# Substitutions in a minibinder against a (2Fe-2S)-binding protein

A surface that mixes small hydrophobic patches with charged side chains and exposed backbone poses a chemical problem: a binder has to cover the nonpolar groups while giving partners to the polar groups it takes away from water. The site on this target, a (2Fe-2S)-binding protein from Alphaproteobacteria, spread such a mixture over helix, strands and loops.

Target sequence: MSHDRNRRLFLKACARTALASAALGASGALRPALADVLEDAPRARLVDSQGNPIRASELAPHQSLIFNYPYVATPAMLVRLQFETIENLLTTDMDGHEYTWPGGVGPKRDIVAYAAICAHALSYVGHETAFLHYSKGPTAYSDHERVIICCAHGSVYDPAAAARVVHGPAPAPLAAVTLEHDPATDEIWATGVVGTEIYARFYAAYKRELRKEYGRKAYRKMVSGDVIALPPEQYSEDVLDC

The starting binder had 70 residues and met the target with two helices and the loop between them.

Starting sequence: MTLKEKLEERIETYERFIKYYKEDLKAGKATYPIKSDIPFTKPQRKLGEKQLKSLIENRKELKEIVKELE

In silico complex, binder last:
Amino acid sequence: MSHDRNRRLFLKACARTALASAALGASGALRPALADVLEDAPRARLVDSQGNPIRASELAPHQSLIFNYPYVATPAMLVRLQFETIENLLTTDMDGHEYTWPGGVGPKRDIVAYAAICAHALSYVGHETAFLHYSKGPTAYSDHERVIICCAHGSVYDPAAAARVVHGPAPAPLAAVTLEHDPATDEIWATGVVGTEIYARFYAAYKRELRKEYGRKAYRKMVSGDVIALPPEQYSEDVLDC
Amino acid sequence: MTLKEKLEERIETYERFIKYYKEDLKAGKATYPIKSDIPFTKPQRKLGEKQLKSLIENRKELKEIVKELE
């Protein structure tokens, strides 16, 4: 039987998929790096508080974790949705710049991560107060399942679809942390961000607070090495319920 | 799983997403996975049309590759 025929057809399929993926964000060159300053995003493995890798198979359905990425001062939220995510969704940031969200990772493509900074007024998941949370089911602010809610003003986001807005006042999706799942080790890596205009706004709004918390020289530095991912109630003293 | 079976699974994914994008454009807002209260702006509608066209073309090309494997 001709292995050359099947190899040729496989390469043709890969070229076709790569071309579609390049248009839909498989290449970092097509990401909205033109809209931000984050061009050297660190590759960071998610670990627990003891330094053990977070394993995709050990995330419970609807579990969320908080970690700092891509900067030491910027919170992100990981969620295991147990729901099929939209692939390669083309959307826009706060300034109308186009970017592609690649979709969730893991065997079920249901593990996602987003900047934990609300696009409306920059309320965020801080160590004292978490203004955003993931809800499996309906809440006072939303009749929907599987949403991220900002309790400051009631913005609701769909994490299965690039965290696009379900209900305002937020004007744009949450910025997304891109992930990789290593099927051999089951580890989860943060590999970049898309929709990154929020970070400049975040630093402008909270410069004094972040310098005090993380240090004048360090607060704008990107993370290096492994990043610790914690349950929300371990990351924040007060996780708002709405 | 064979190469053909993998490509057929990929085609089914494109078929689902094409359906969702068509429904969204008809409604003028996101309808799946979660129905949004927020209508598309004119730029957002154009972006959705661009993506729908890309999905349709990619599905067609994958179907042609699968036919060559038969």

All structures and binding effects described here were computed and, however plausible, were never measured. Each step was made on the best design so far and compared with it.

## 1. R10S/Y20R

R10S/Y20R, in the first helix, was predicted to be damaging. Binder Arg10 had formed a salt bridge with target Glu87, whereas serine only grazed target Thr17. Binder Arg20 settled against target Ile86, which binder Phe17 no longer reached. Either substitution could have been responsible.

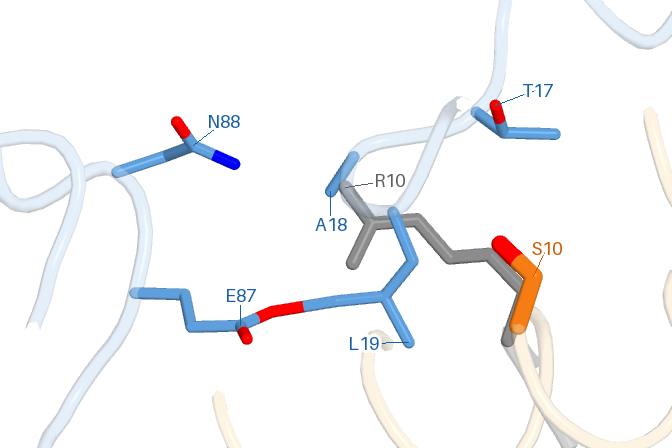
R10S, with the old side chain in gray, the new one in orange and target residues, including Thr17 and Glu87, in blue. The close-ups each come from a single predicted structure, whose polar contacts are dashed; the description keeps to bonds found in a majority of the models.

## 2. I34F/N58V

The I34F/N58V variant was predicted to bind far worse. In the binder loop, Ile34 had rested against target His144, Asp158 and Val166, while Asn58 in the second helix had no lasting partner. Phenylalanine may have been too bulky, but the variant could not be placed reliably, so no new contacts supported that inference.

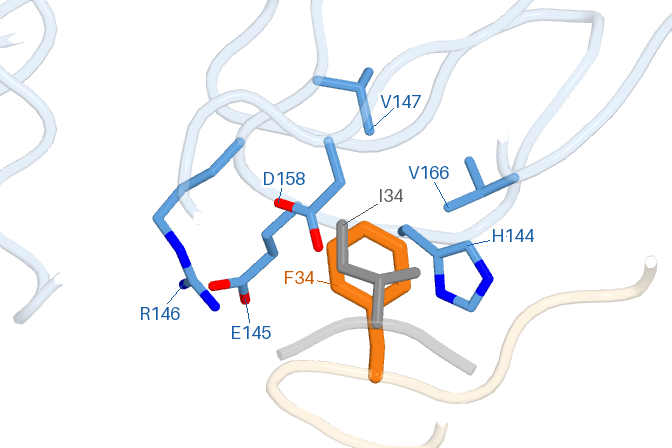
I34F with target His144, Asp158 and Val166.

## 3. Y14H

Y14H was computed to be highly favorable and was carried forward. Tyrosine at this first-helix position had made no steady contact, but histidine lay against target Ile86, suggesting that the smaller ring fitted better. Binder Arg10 gained a hydrogen bond to the backbone of target Thr85, although binder Asp24 lost its salt bridge with target Arg164.

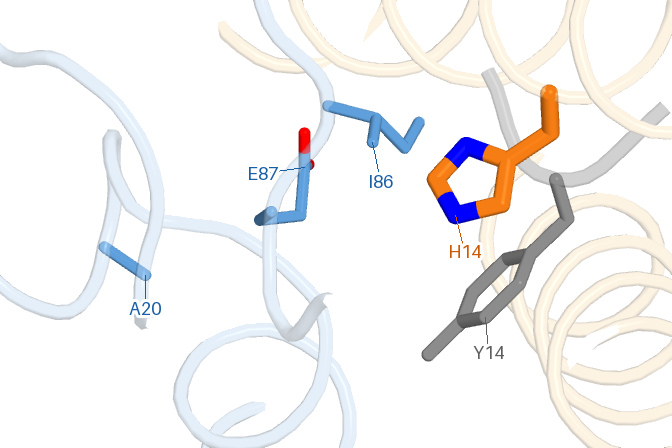
Y14H with target Ala20, Ile86 and Glu87.

## 4. I38F/G48Y

I38F/G48Y was predicted to be advantageous, and both substitutions joined Y14H. In the binder loop, Phe38 kept isoleucine's contacts with target Val166 and His167, but not Val165. In the second helix, tyrosine replaced an unengaged glycine and hydrogen-bonded to target Arg164. Neither substitution could be credited alone.

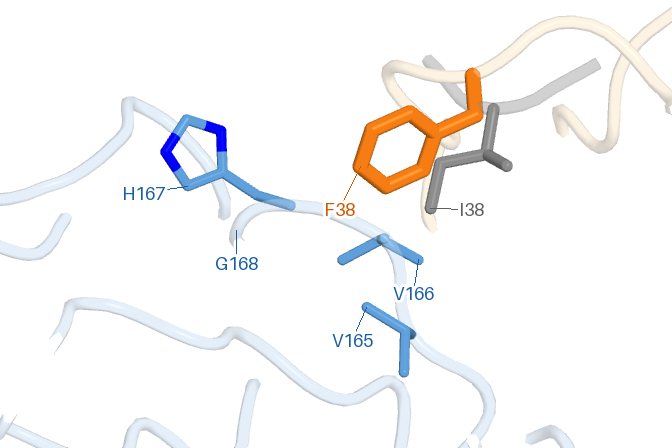
I38F with target Val165, Val166 and His167.

## 5. P33E/S36V

The loop pair P33E/S36V was computed to be strongly unfavorable. Binder Pro33 had nestled against target Phe83, Asp158 and Ala160, whereas glutamate merely brushed target Phe83 and Arg146. Binder Val36 kept serine's contact with target Val166. Losing proline's rigid, nonpolar ring was a plausible cause.

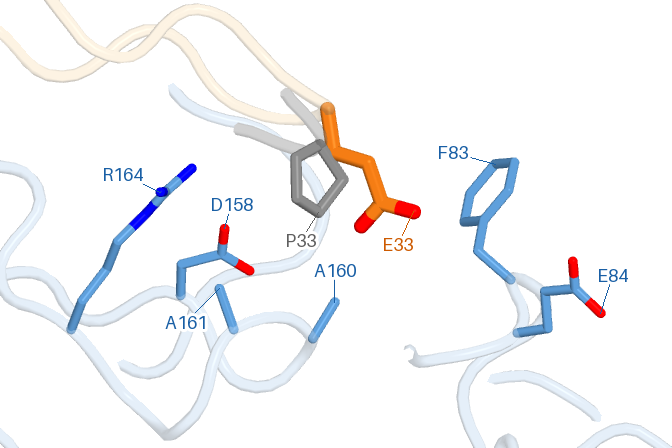
P33E with target Phe83, Asp158 and Ala160.

## 6. Q51I

With Q51I in the second helix, the design was predicted to bind much worse. Binder Gln51 had hydrogen-bonded to the backbone of target Asn88 and Leu90. Isoleucine, whose side chain cannot do so, kept only the packing against Leu90, and the binder shifted. The polar group probably helped anchor the helix.

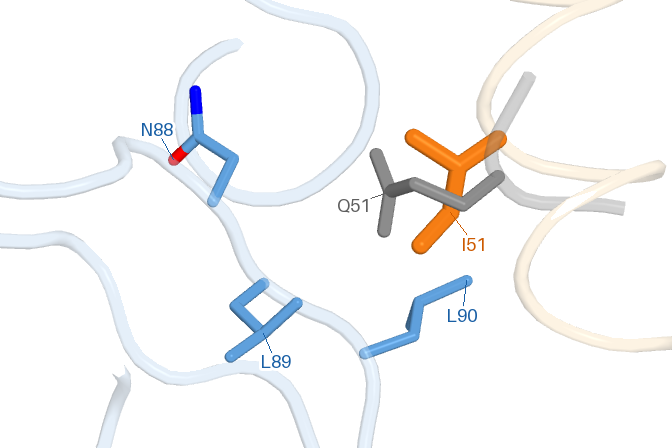
Q51I with target Asn88, Leu89 and Leu90.

## 7. P33E/N58V

P33E/N58V was predicted to be severely damaging. Binder Glu33 traded proline's packing for a salt bridge with target Arg146, while binder Tyr32 lost its backbone hydrogen bond to target Arg164. Binder Val58 gave up a faint contact with target Arg16. The new charge pair apparently could not offset the losses.

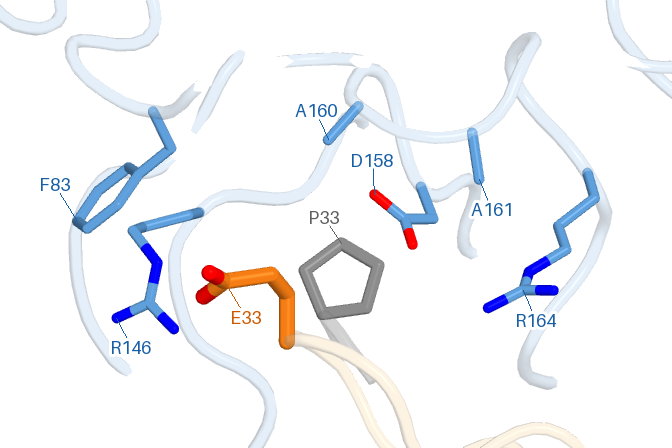
P33E with target Phe83, Arg146 and Arg164.

## 8. E9Y/E61Y

E9Y/E61Y, spanning both helices, was predicted to be tolerated without gain and was not kept. The binder's glutamates had formed salt bridges with target Arg109 and Arg16, respectively. Instead, binder Tyr9 hydrogen-bonded to target Glu84, and binder Tyr61 to the backbone of target Lys12, perhaps an even exchange.

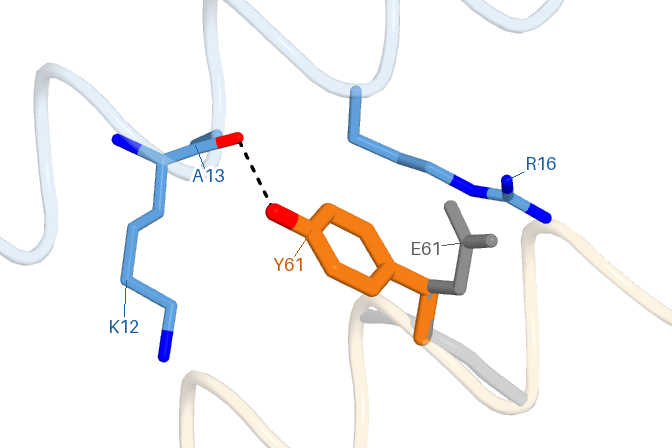
E61Y with target Lys12, Ala13 and Arg16.

## 9. E9W

E9W was computed to be unfavorable. Tryptophan lay against target Lys108 and Arg109, removing both a like-charge approach to target Glu84 and the salt bridge with Arg109. Unlike the earlier tyrosine, it supplied no replacement hydrogen bond, which may have mattered.

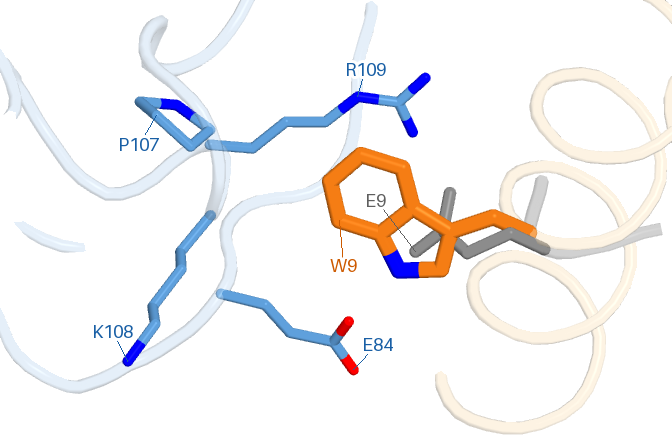
E9W with target Glu84, Lys108 and Arg109.

## 10. H14M/D37Y

Much worse binding was predicted for H14M/D37Y. Binder Met14 abandoned histidine's contacts with target Ile86 and Glu87. In the binder loop, Tyr37 kept the backbone pairing with target Val166 but replaced aspartate's hydrogen bonds to target His144 and His167 with packing. Either loss could have been costly.

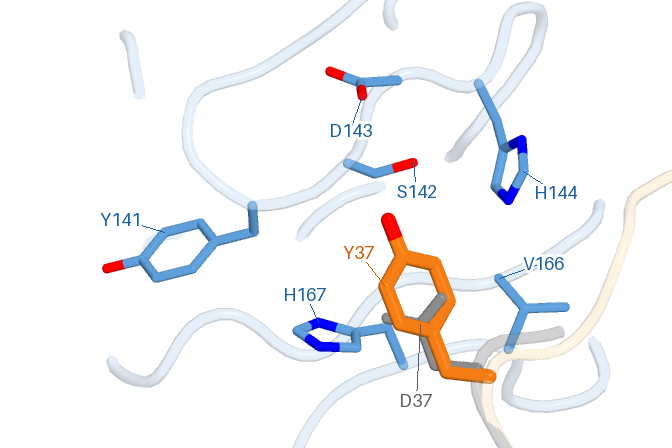
D37Y with target His144, Val166 and His167.

## 11. A30K/F38H

A30K/F38H, in the loop, was computed to be very unfavorable. Binder Lys30 gained a salt bridge with target Asp158, while binder His38 exchanged packing against target Val166 and His167 for a hydrogen bond to the backbone of target Gly168. Binder Tyr32 and Lys35 lost backbone hydrogen bonds, suggesting a poorly seated loop.

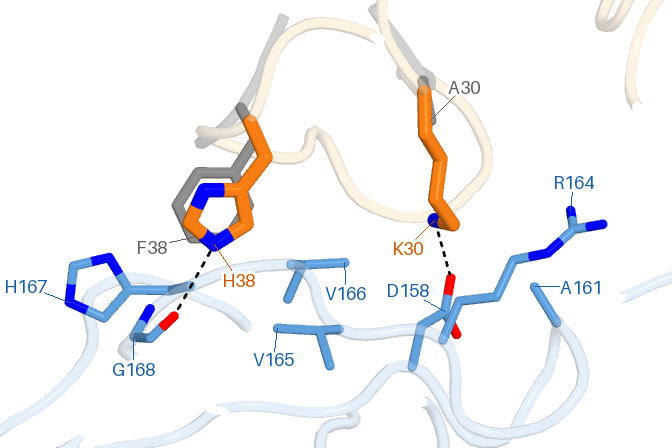
F38H and A30K with target Asp158, Val166, His167 and Gly168.

## 12. L7F

L7F left predicted binding about the same and was not retained. Leucine in the first helix had only skimmed target Ala13, and phenylalanine met it more fully. Binder Leu47, however, lost contact with target Thr92.

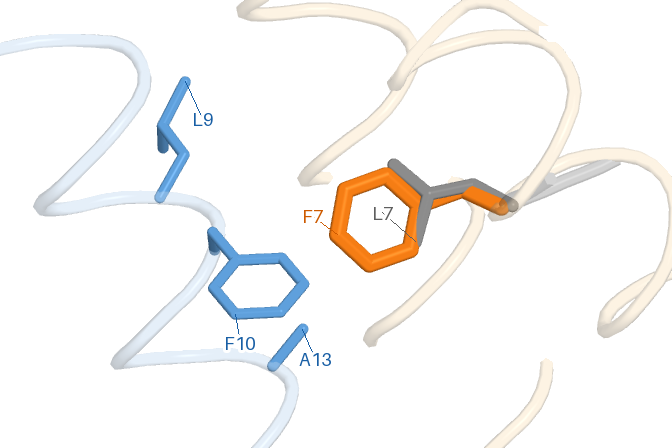
L7F with target Leu9, Phe10 and Ala13.

## 13. T13N/S36H

The T13N/S36H design was predicted to bind worse. Binder Asn13 kept threonine's hydrogen bond to target Glu84 but swapped target Arg109 for the backbone of Thr85. Binder His36, like serine, touched target Val166. The cost may have been indirect, since binder His14 and Pro33 parted from target Ile86 and Phe83, respectively.

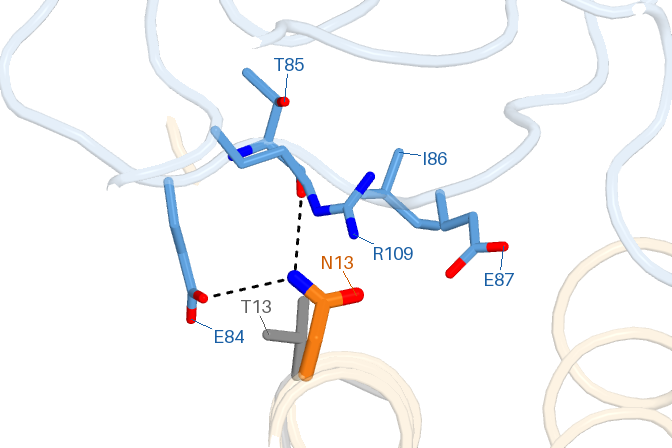
T13N with target Glu84, Thr85 and Arg109.

## 14. E68A

E68A, near the end of the second helix, was computed to be neutral and was set aside. Alanine lost glutamate's contacts with target Arg5 and Leu9, and nearby packing loosened, so this end of the interface probably contributed little.

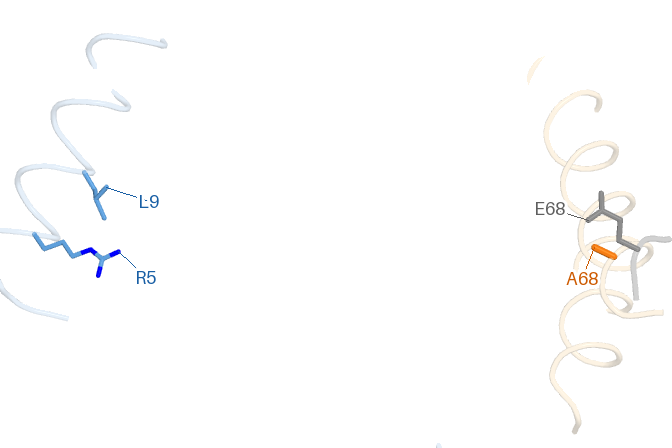
E68A with target Arg5 and Leu9.

## 15. K50P

K50P was predicted to be tolerated, leaving the best design so far unchanged. Binder Lys50 had touched target Leu90 and formed a salt bridge with target Glu98. Proline did neither, and it usually strains a helix. The binder shifted and made other contacts, but these did not clearly explain the tolerance.

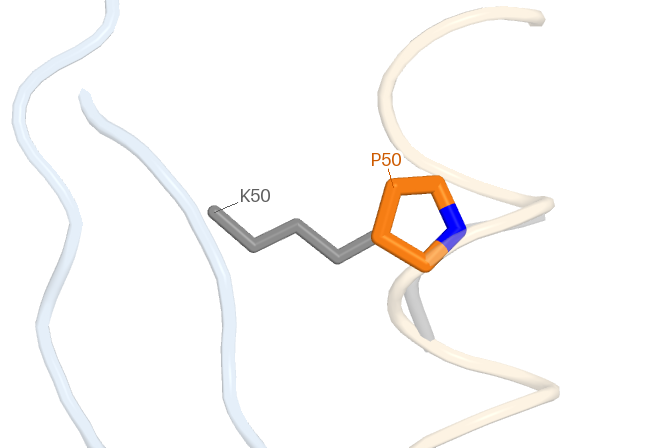
K50P, with the old binder laid onto the new pose and no target residue close enough to draw.

## 16. L3Q/S36R

L3Q/S36R was predicted to be damaging. At the start of the binder's first helix, Gln3 lost leucine's contact with target Phe10. Binder Arg36 left target Val166 and scarcely reached target Asp143 and His167. The binder moved, possibly because it had released both nonpolar footholds.

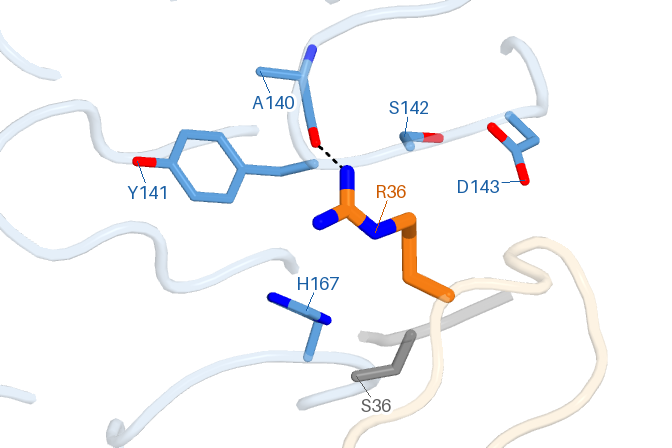
S36R with target Asp143 and His167, the old binder laid onto the new pose.

## 17. K6E/R10S

With K6E/R10S, the design was predicted to bind better, and the pair was carried forward. Binder Glu6, replacing an unengaged lysine, just reached target Leu19, and binder Ser10 held target Glu87 by a hydrogen bond instead of a salt bridge. The binder shifted, bringing its Tyr21 and Asp24 against target Arg164. R10S had been part of an unfavorable pair in step 1, so its effect may have depended on context.

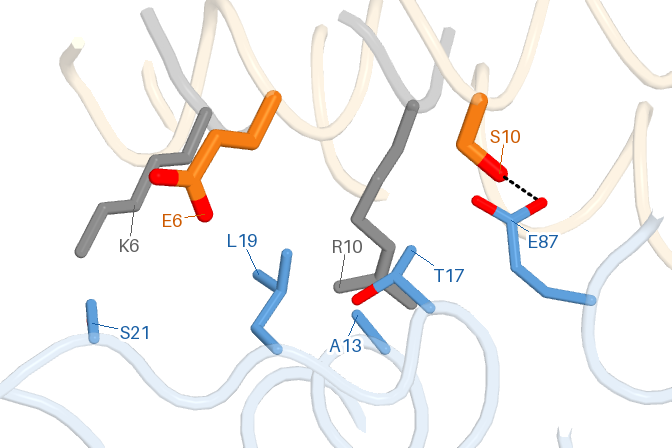
R10S and K6E with target Thr17, Leu19 and Glu87.

## 18. D37K/Q51E

Little change in binding was predicted for D37K/Q51E, which was not adopted. Binder position 37 by now only grazed target His167, whichever charge it carried. Binder Glu51 lost glutamine's hydrogen bond to the backbone of target Leu90 but kept one to target Thr91, perhaps preserving the anchor.

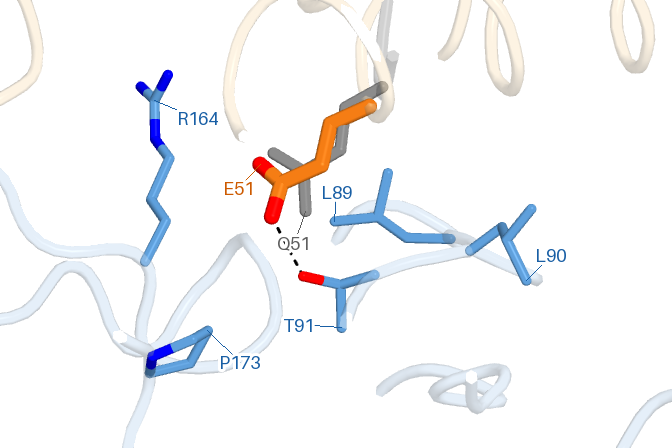
Q51E with target Leu89, Leu90 and Thr91.

## The resulting design

The best design overall carried K6E/R10S/Y14H/I38F/G48Y. It was predicted to bind far better than the starting design, with a confidently modelled interface.

Final sequence: MTLKEELEESIETHERFIKYYKEDLKAGKATYPIKSDFPFTKPQRKLYEKQLKSLIENRKELKEIVKELE

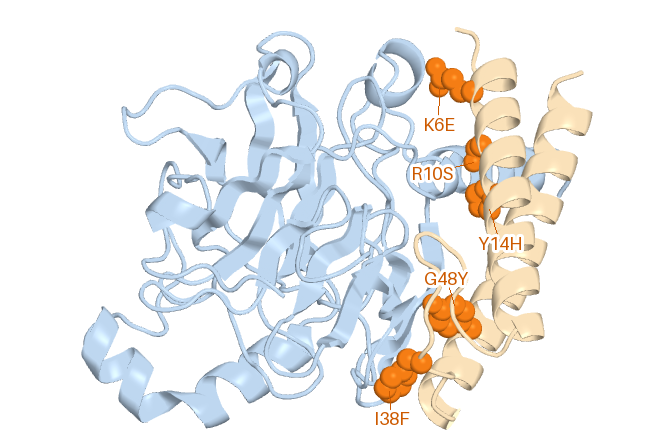
The final complex, with the target in pale blue, the binder in pale orange and side chains that differ from the start as orange spheres.

## What the predictions favored

In the binder's first helix, the predictions favored a compact ring at position 14, where histidine gave the only gain traced to a single substitution. Binder Thr13, His14 and Phe17 covered target Ile86, while polar Ser10 and basic Arg16 on the binder met the flanking target acids, Glu87 and Glu84.

In the binder loop, they favored rigid Pro33, aliphatic Ile34, small Ser36 and aromatic Phe38, which lay over target Asp158, Val166 and His167. The second helix was best served by a hydrogen-bonding side chain at position 51, facing the target strand from Asn88 to Thr91. Binder Tyr48, favorable together with Phe38, joined binder Tyr21, Asp24 and Tyr32 around target Arg164.

The predictions argued against isoleucine at binder position 51 and tryptophan at 9. Glutamate at 33, phenylalanine at 34, larger residues at 36 and histidine at 38 also looked best avoided, although each was tried only in pairs. Positions 7, 50 and 68 tolerated the substitutions tried. Overall, the models favored keeping the loop's packing and backbone hydrogen bonds over adding salt bridges at their expense.